Scientist: The target is a PqqD family protein from Hoeflea: MTLDPQSRFKLSDKATFRSVGDNGVILNTATGQIYSCNSTAEAFLRHMDGHRDLGETADAVCGEFDIEREVLLSDLEELLTYLQSEGVLDHIDAEH

The starting design is a 92-residue minibinder: GPEEELEEEELKRPYFFVEPYPLENEPKSLEMIEKLIYELEYAGDEDFLDLVEKFLKYVDKREEEFSEEQKELIEEMREAVEEVKEELEENQ

In silico complex, binder last:
Amino acid sequence: MTLDPQSRFKLSDKATFRSVGDNGVILNTATGQIYSCNSTAEAFLRHMDGHRDLGETADAVCGEFDIEREVLLSDLEELLTYLQSEGVLDHIDAEH
Amino acid sequence: GPEEELEEEELKRPYFFVEPYPLENEPKSLEMIEKLIYELEYAGDEDFLDLVEKFLKYVDKREEEFSEEQKELIEEMREAVEEVKEELEENQ
């Protein structure tokens, strides 16, 4: 299934995210699992503010890192799948 | 040089990289706990403190799952948490 750019995502209620310098840290409070994020993953999570859909969030990251949108969207599918499987990210319905 | 490793990472396509620190992998978990202590001491604020306190809450419920070395670092983390709390109170 290809990602719908109008999809929205949020951190799970059991997850906490914090920027640390240029990188990020995620905690899953249900499992005690900690994750470190590189600067692009940190930027994605930072721009995921509860209002932006996936496409808008990707656009913000592209503006920050000068990455082609198509390449970034391809990598996002793997990131989002992984974070959902870890229980730290939830898919929410599109606003419309 | 060392920048070549960053270029290799970009060429292999994971622009987004997330590394888990599994508690059952003791060397990685010890590395993670040390990093959290350092970040608390270096730039601990209320939001990061909240993350670390939630981790400690998980640990408190499952102490038998941790090695003595992990528990020793966790005690250092508790001490760092108390120092940061005092520092934040002084800034009010």
């Amino acid at each position: 299934m290809t990602l719908d750019p109008q999809s929205r995502f949020k951190l799970s209620d059991k997850a906490t995210f914090r920027s640390v310098g240029d990188n990020g840290v995620i905690l899953n409070t249900a499992t005690g699992q900690i994750y470190s994020c590189n600067s692009t993953a940190e930027a994605f999570l930072r721009h995921m503010d509860g209002h932006r859909d996936l496409g808008e969030t990707a656009d913000a990251v592209c503006g920050e890192f000068d990455i082609e949108r198509e390449v970034l969207l391809s990598d996002l599918e793997e990131l989002l799948t992984y974070l959902q499987s870890e229980g730290v990210l939830d898919h929410i319905d599109a606003e419309h | 040089g060392p920048e070549e490793e960053l270029e290799e990472e970009e060429l292999k396509r994971p622009y987004f990289f997330v590394e888990p620190y599994p508690l059952e992998n003791e060397p990685k978990s010890l590395e993670m706990i040390e990093k959290l202590i350092y970040e608390l001491e270096y730039a601990g604020d209320e939001d990061f403190l909240d993350l670390v306190e939630k981790f400690l809450k998980y640990v408190d419920k499952r102490e038998e799952e941790f090695s003595e070395e992990q528990k020793e670092l966790i005690e250092e983390m508790r001490e760092a948490v108390e120092e940061v709390k005092e520092e934040l109170e002084e800034n009010q």

Where do they meet?

Colleague: A binder strand pairs with the target backbone from Ile34 to Asn38 and lays side chains against the neighboring target helices. Two binder helices cover the target's sheet around Val20, Leu27 and Ile34. All structures and outcomes here are computed, not measured.

Scientist: Is binding better after changing binder proline 22 to serine?

Colleague: No, it's predicted to be far worse. Either residue at this loop position only grazes target Gln33, so the contacts don't explain it. Proline may help hold the loop's shape.

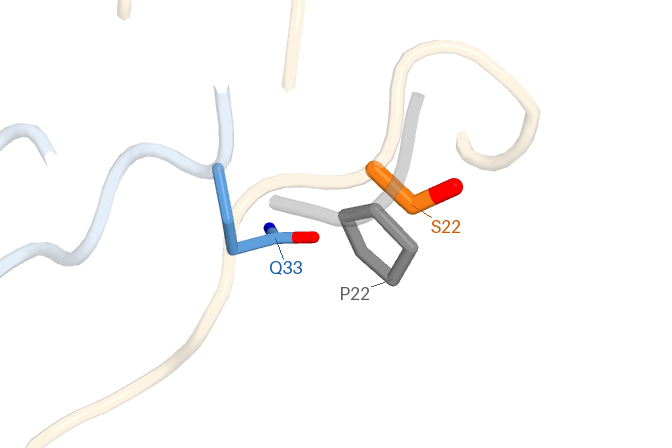
Proline 22 to serine beside target Gln33, with the old side chain gray, the new one orange and target residues blue. Here and below, any dashes link polar atoms that lie close in one sampled model; the text counts only contacts that most of the models share.

Scientist: Does leucine 36 to methionine, with leucine 51 to tyrosine, strengthen or weaken the complex?

Colleague: It greatly weakens the modelled complex. Binder Leu36, in the first helix, brushes target Val25 and Ile34, while Leu51, in the second, rests on target Thr16, Val25 and Leu27. The mutant can't be placed reliably. Tyrosine may be too bulky, but either edit could be responsible.

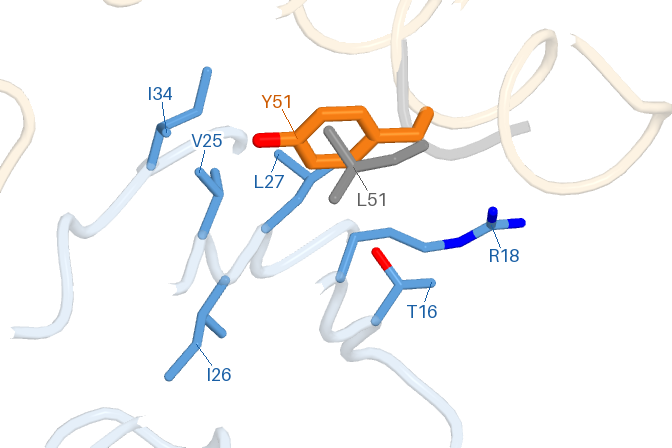
Leucine 51 to tyrosine among target Thr16, Val25 and Leu27.

Scientist: Does the phenylalanine 48 to serine mutant gain or lose affinity?

Colleague: It loses much of its predicted affinity. The ring, on the second helix, covers target Arg18 and Val20, whereas serine hardly reaches Arg18. Binder Leu51 and Phe55 also lose target Leu27, suggesting that the ring helps seat the helix.

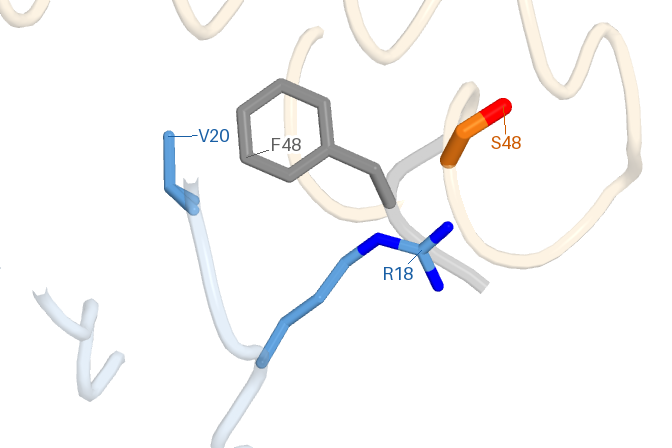
Phenylalanine 48 to serine beside target Arg18 and Val20.

Scientist: Is binding better with phenylalanine 17 to tryptophan and leucine 23 to threonine?

Colleague: No, the prediction is far worse. Tryptophan preserves the strand's backbone hydrogen bonds to target Asn38, but threonine gives up the loop's contact with target Gly32. Binder Tyr58 also loses its hydrogen bond to target Thr31. The edits' effects can't be separated.

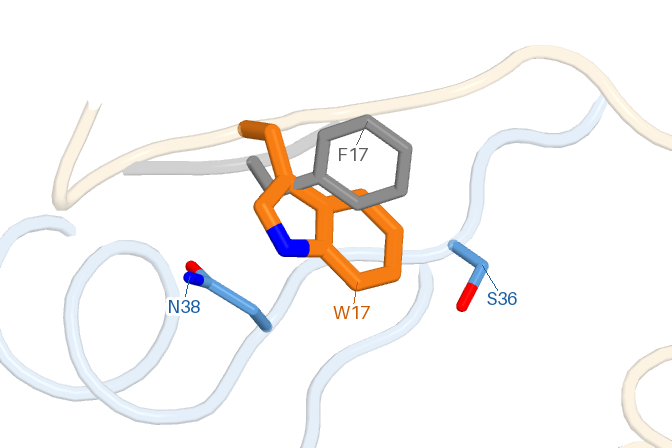
Phenylalanine 17 to tryptophan near target Ser36 and Asn38.

Scientist: Does leucine 11 to phenylalanine strengthen or weaken the complex?

Colleague: It strengthens it in the prediction, so Phe11 joins the parent sequence, the best design so far. Neither residue, on the binder's first strand, touches the target consistently, which leaves the gain unexplained.

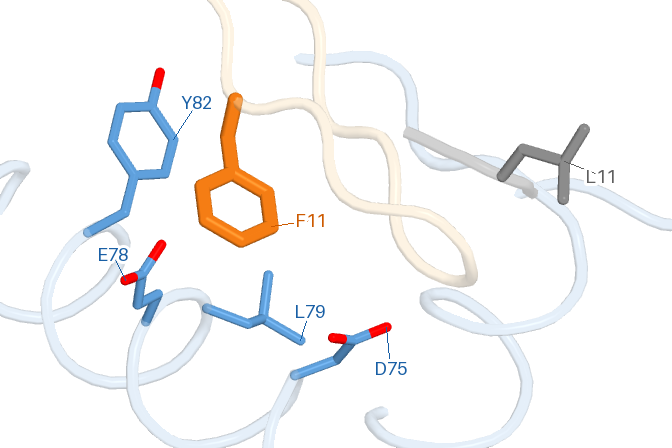
Leucine 11 to phenylalanine near target Glu78, Leu79 and Tyr82, with the old binder overlaid on the new pose.

Scientist: Does aspartate 45 to tyrosine gain or lose affinity against that parent?

Colleague: Predicted affinity falls steeply. This loop aspartate forms a salt bridge with target Arg18 in the starting design but has no lasting contact in the parent. The mutant's placement is uncertain, and so is the cause.

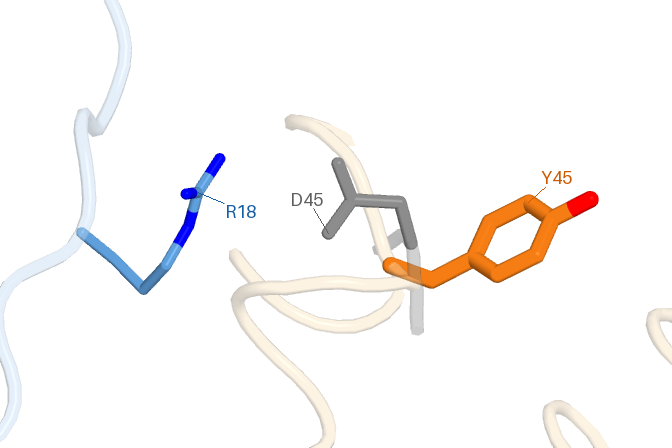
Aspartate 45 to tyrosine near target Arg18.

Scientist: Is binding better after arginine 13 to asparagine?

Colleague: Predicted binding is better, yes, and the parent sequence takes the edit. Arginine, on the first strand, only skims target Asp75. Asparagine nestles against it and hydrogen-bonds to its backbone and to target Glu78. A short amide seems to fit close to this helix.

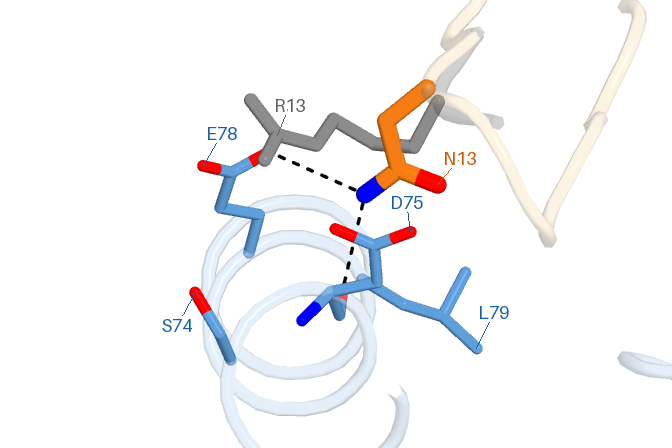
Arginine 13 to asparagine beside target Asp75 and Glu78.

Scientist: Does phenylalanine 11 to lysine strengthen or weaken the complex?

Colleague: It's predicted to weaken it. In the current parent, Phe11 lies against target Glu78, Leu79 and Tyr82. Lysine holds none of them, and binder Asn13 loses its hydrogen bonds to the target. The ring and the amide may support each other.

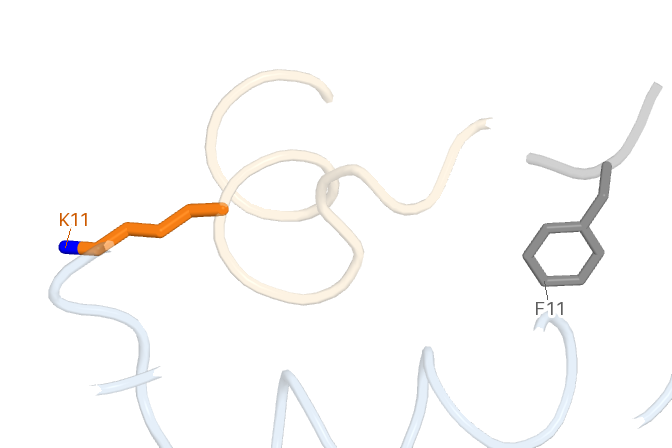
Phenylalanine 11 to lysine, with the old binder overlaid on the new pose.

Scientist: Does aspartate 47 to serine gain or lose affinity?

Colleague: Neither; computed affinity is about the same, and the parent keeps aspartate. Both residues, on the second helix, lean on target Arg18, and serine adds a backbone hydrogen bond. The negative charge here appears dispensable.

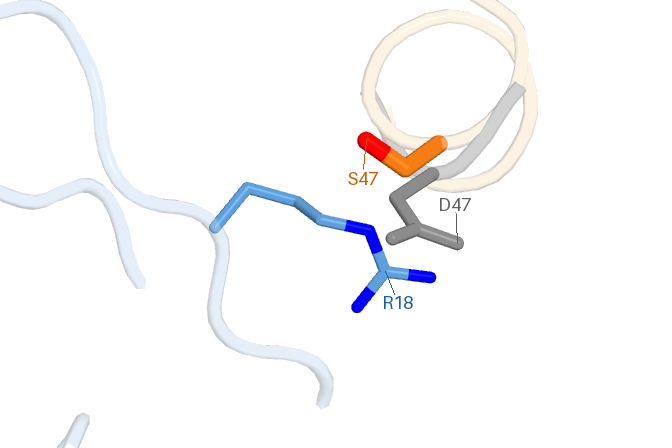
Aspartate 47 to serine beside target Arg18.

Scientist: Is binding better with tyrosine 21 to lysine and aspartate 45 to leucine?

Colleague: No, it's expected to be far worse. Binder Tyr21, just past the pairing strand, makes backbone hydrogen bonds with target Gln33 and Ile34, while Asp45 has no stable partner. No dependable pose emerges. Both mutants replacing Asp45 fare badly, so it may support its loop, though losing Tyr21 could also matter.

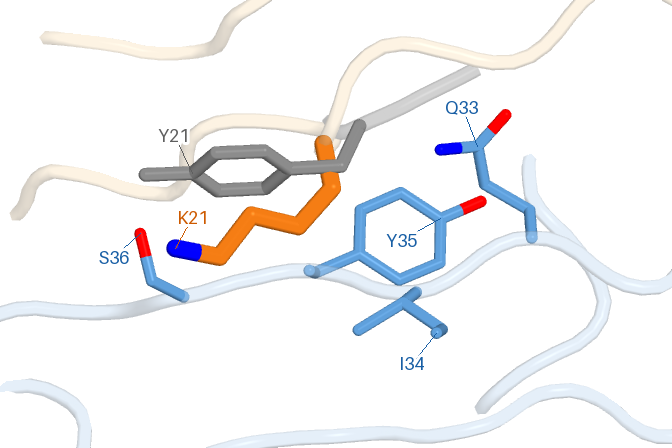
Tyrosine 21 to lysine along target Gln33, Ile34, Tyr35 and Ser36.

Scientist: Does phenylalanine 16 to leucine strengthen or weaken the complex?

Colleague: It sharply weakens the predicted complex. Both strand residues reach target Thr40, Ala41, Leu72, Asp75, Leu76 and Leu79, but binder Phe11 now loses target Glu78 and Leu79. Leucine probably fills this largely hydrophobic pocket less fully, shifting its neighbors.

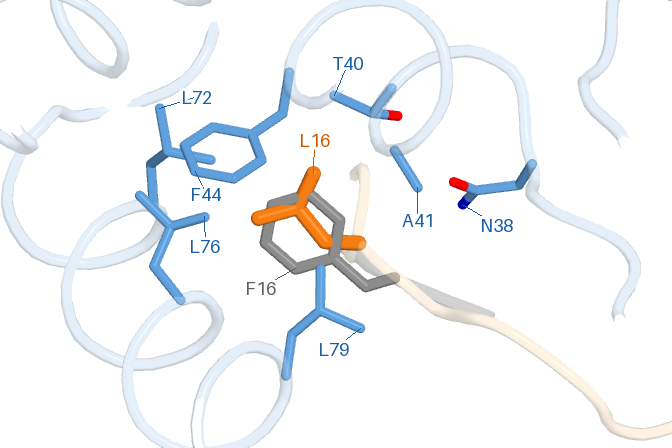
Phenylalanine 16 to leucine among target Ala41, Phe44, Leu72, Leu76 and Leu79.

Scientist: Does proline 20 to lysine, with leucine 23 to isoleucine, gain or lose affinity?

Colleague: It gains predicted affinity, and both edits enter the parent sequence. On the pairing strand, lysine keeps proline's contact with target Tyr35, adds Gln33 and forms a salt bridge with Glu86. Binder Tyr21 gains a hydrogen bond to target Ser36. Isoleucine touches target Gly32 more lightly than leucine does, so lysine is the likelier contributor, though no mutant isolates it.

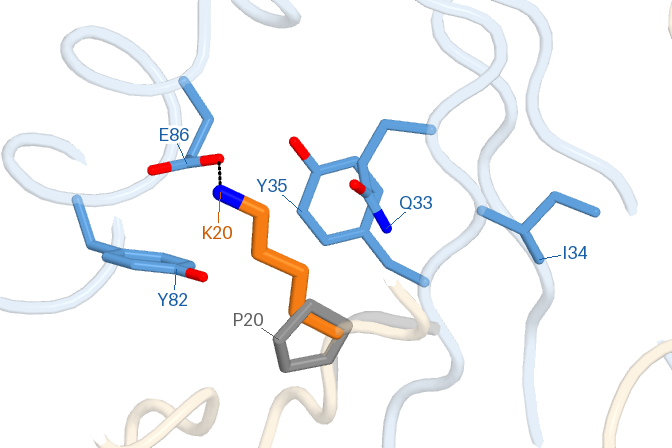
Proline 20 to lysine near target Gln33, Tyr35 and Glu86.

Scientist: Is binding better after phenylalanine 11 to leucine and asparagine 13 to tyrosine?

Colleague: No, modelled binding is worse. Leucine loses the ring's contacts with target Glu78, Leu79 and Tyr82. Tyrosine merely brushes target Asp75, without asparagine's hydrogen bonds. Either loss could account for it.

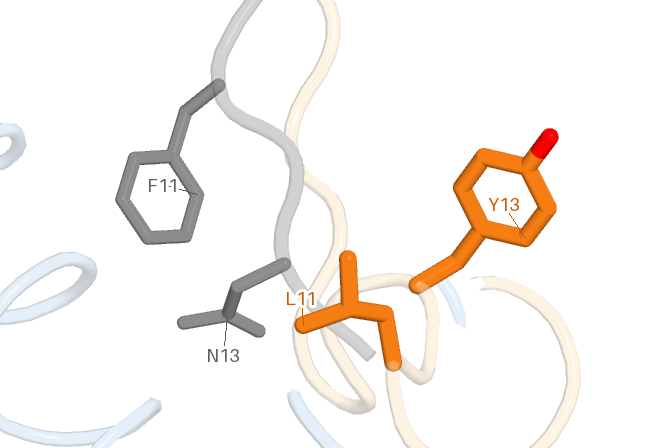
Phenylalanine 11 to leucine and asparagine 13 to tyrosine, with the old binder overlaid on the new pose.

Scientist: Do isoleucine 23 to asparagine and tyrosine 58 to leucine strengthen or weaken the complex?

Colleague: They're predicted to weaken it. Asparagine drops the loop's faint contact with target Thr31 and Gly32. Binder Tyr58, on the second helix, covers target Ala30 through Gly32 and hydrogen-bonds to the Thr31 backbone. Leucine instead meets target Leu27, Thr29, Gly32 and Ile34, with no hydroxyl for that bond. Both edits may contribute.

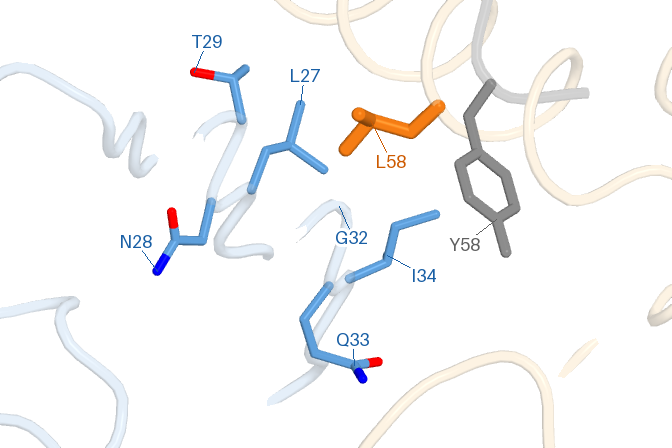
Tyrosine 58 to leucine near target Leu27, Thr29, Gly32 and Ile34, with the old binder overlaid on the new pose.

Scientist: Does lysine 54 to arginine, with phenylalanine 55 to isoleucine, gain or lose affinity?

Colleague: The expected loss is large. On the second helix, arginine retains target Thr29 but lacks lysine's hydrogen bond to Thr16, and isoleucine still meets target Leu27 and Ile34. Binder Tyr21 loses its packing against target Tyr35 and its bond to Ser36. These modest changes only partly explain the drop.

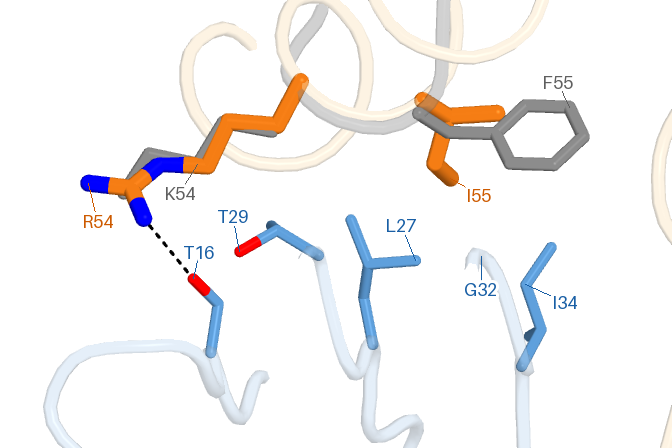
Lysine 54 to arginine and phenylalanine 55 to isoleucine near target Thr16, Leu27, Thr29 and Ile34.

Scientist: Is binding better with lysine 20 to asparagine and leucine 51 to valine?

Colleague: No, it's computed to be far worse. Asparagine keeps target Tyr35 and hydrogen-bonds to Gln33, but the salt bridge to Glu86 disappears. Valine keeps target Arg18 and loses Thr16, Val25 and Leu27. Lost charge, shorter reach or both may be the cause.

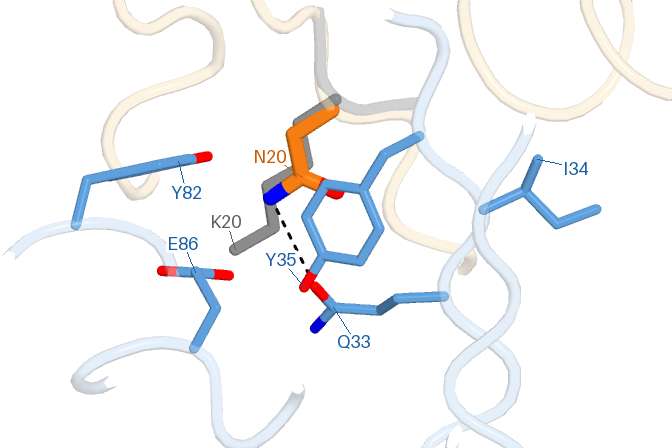
Lysine 20 to asparagine near target Gln33, Tyr35 and Glu86.

Scientist: Which design comes out best?

Colleague: The one carrying Phe11, Asn13, Lys20 and Ile23, predicted to bind far better than the start: GPEEELEEEEFKNPYFFVEKYPIENEPKSLEMIEKLIYELEYAGDEDFLDLVEKFLKYVDKREEEFSEEQKELIEEMREAVEEVKEELEENQ

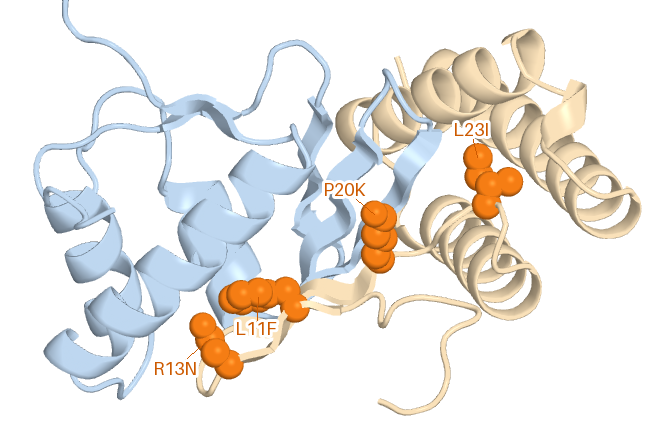
The final complex, with the target pale blue, the binder pale orange and side chains that differ from the start as orange spheres.

Scientist: What does this target want from a binder?

Colleague: The predictions favor backbone pairing through binder residues 17, 19 and 21, with aromatic rings at 16, between the target helices, and at 11, against target Leu79 and Tyr82. They favor a short amide at 13 for target Asp75 and Glu78, and probably a long, positive side chain at 20 for target Glu86.

Over the target's sheet, they favor a large hydrophobic residue at binder position 48. Binder Leu51, Lys54, Phe55 and Tyr58 also look worth keeping, though that evidence comes from paired edits. Position 47 tolerates serine. The predictions argue against shrinking Phe16 or Phe48, and against replacing the binder's loop residues Pro22 and Asp45, however little they touch the target.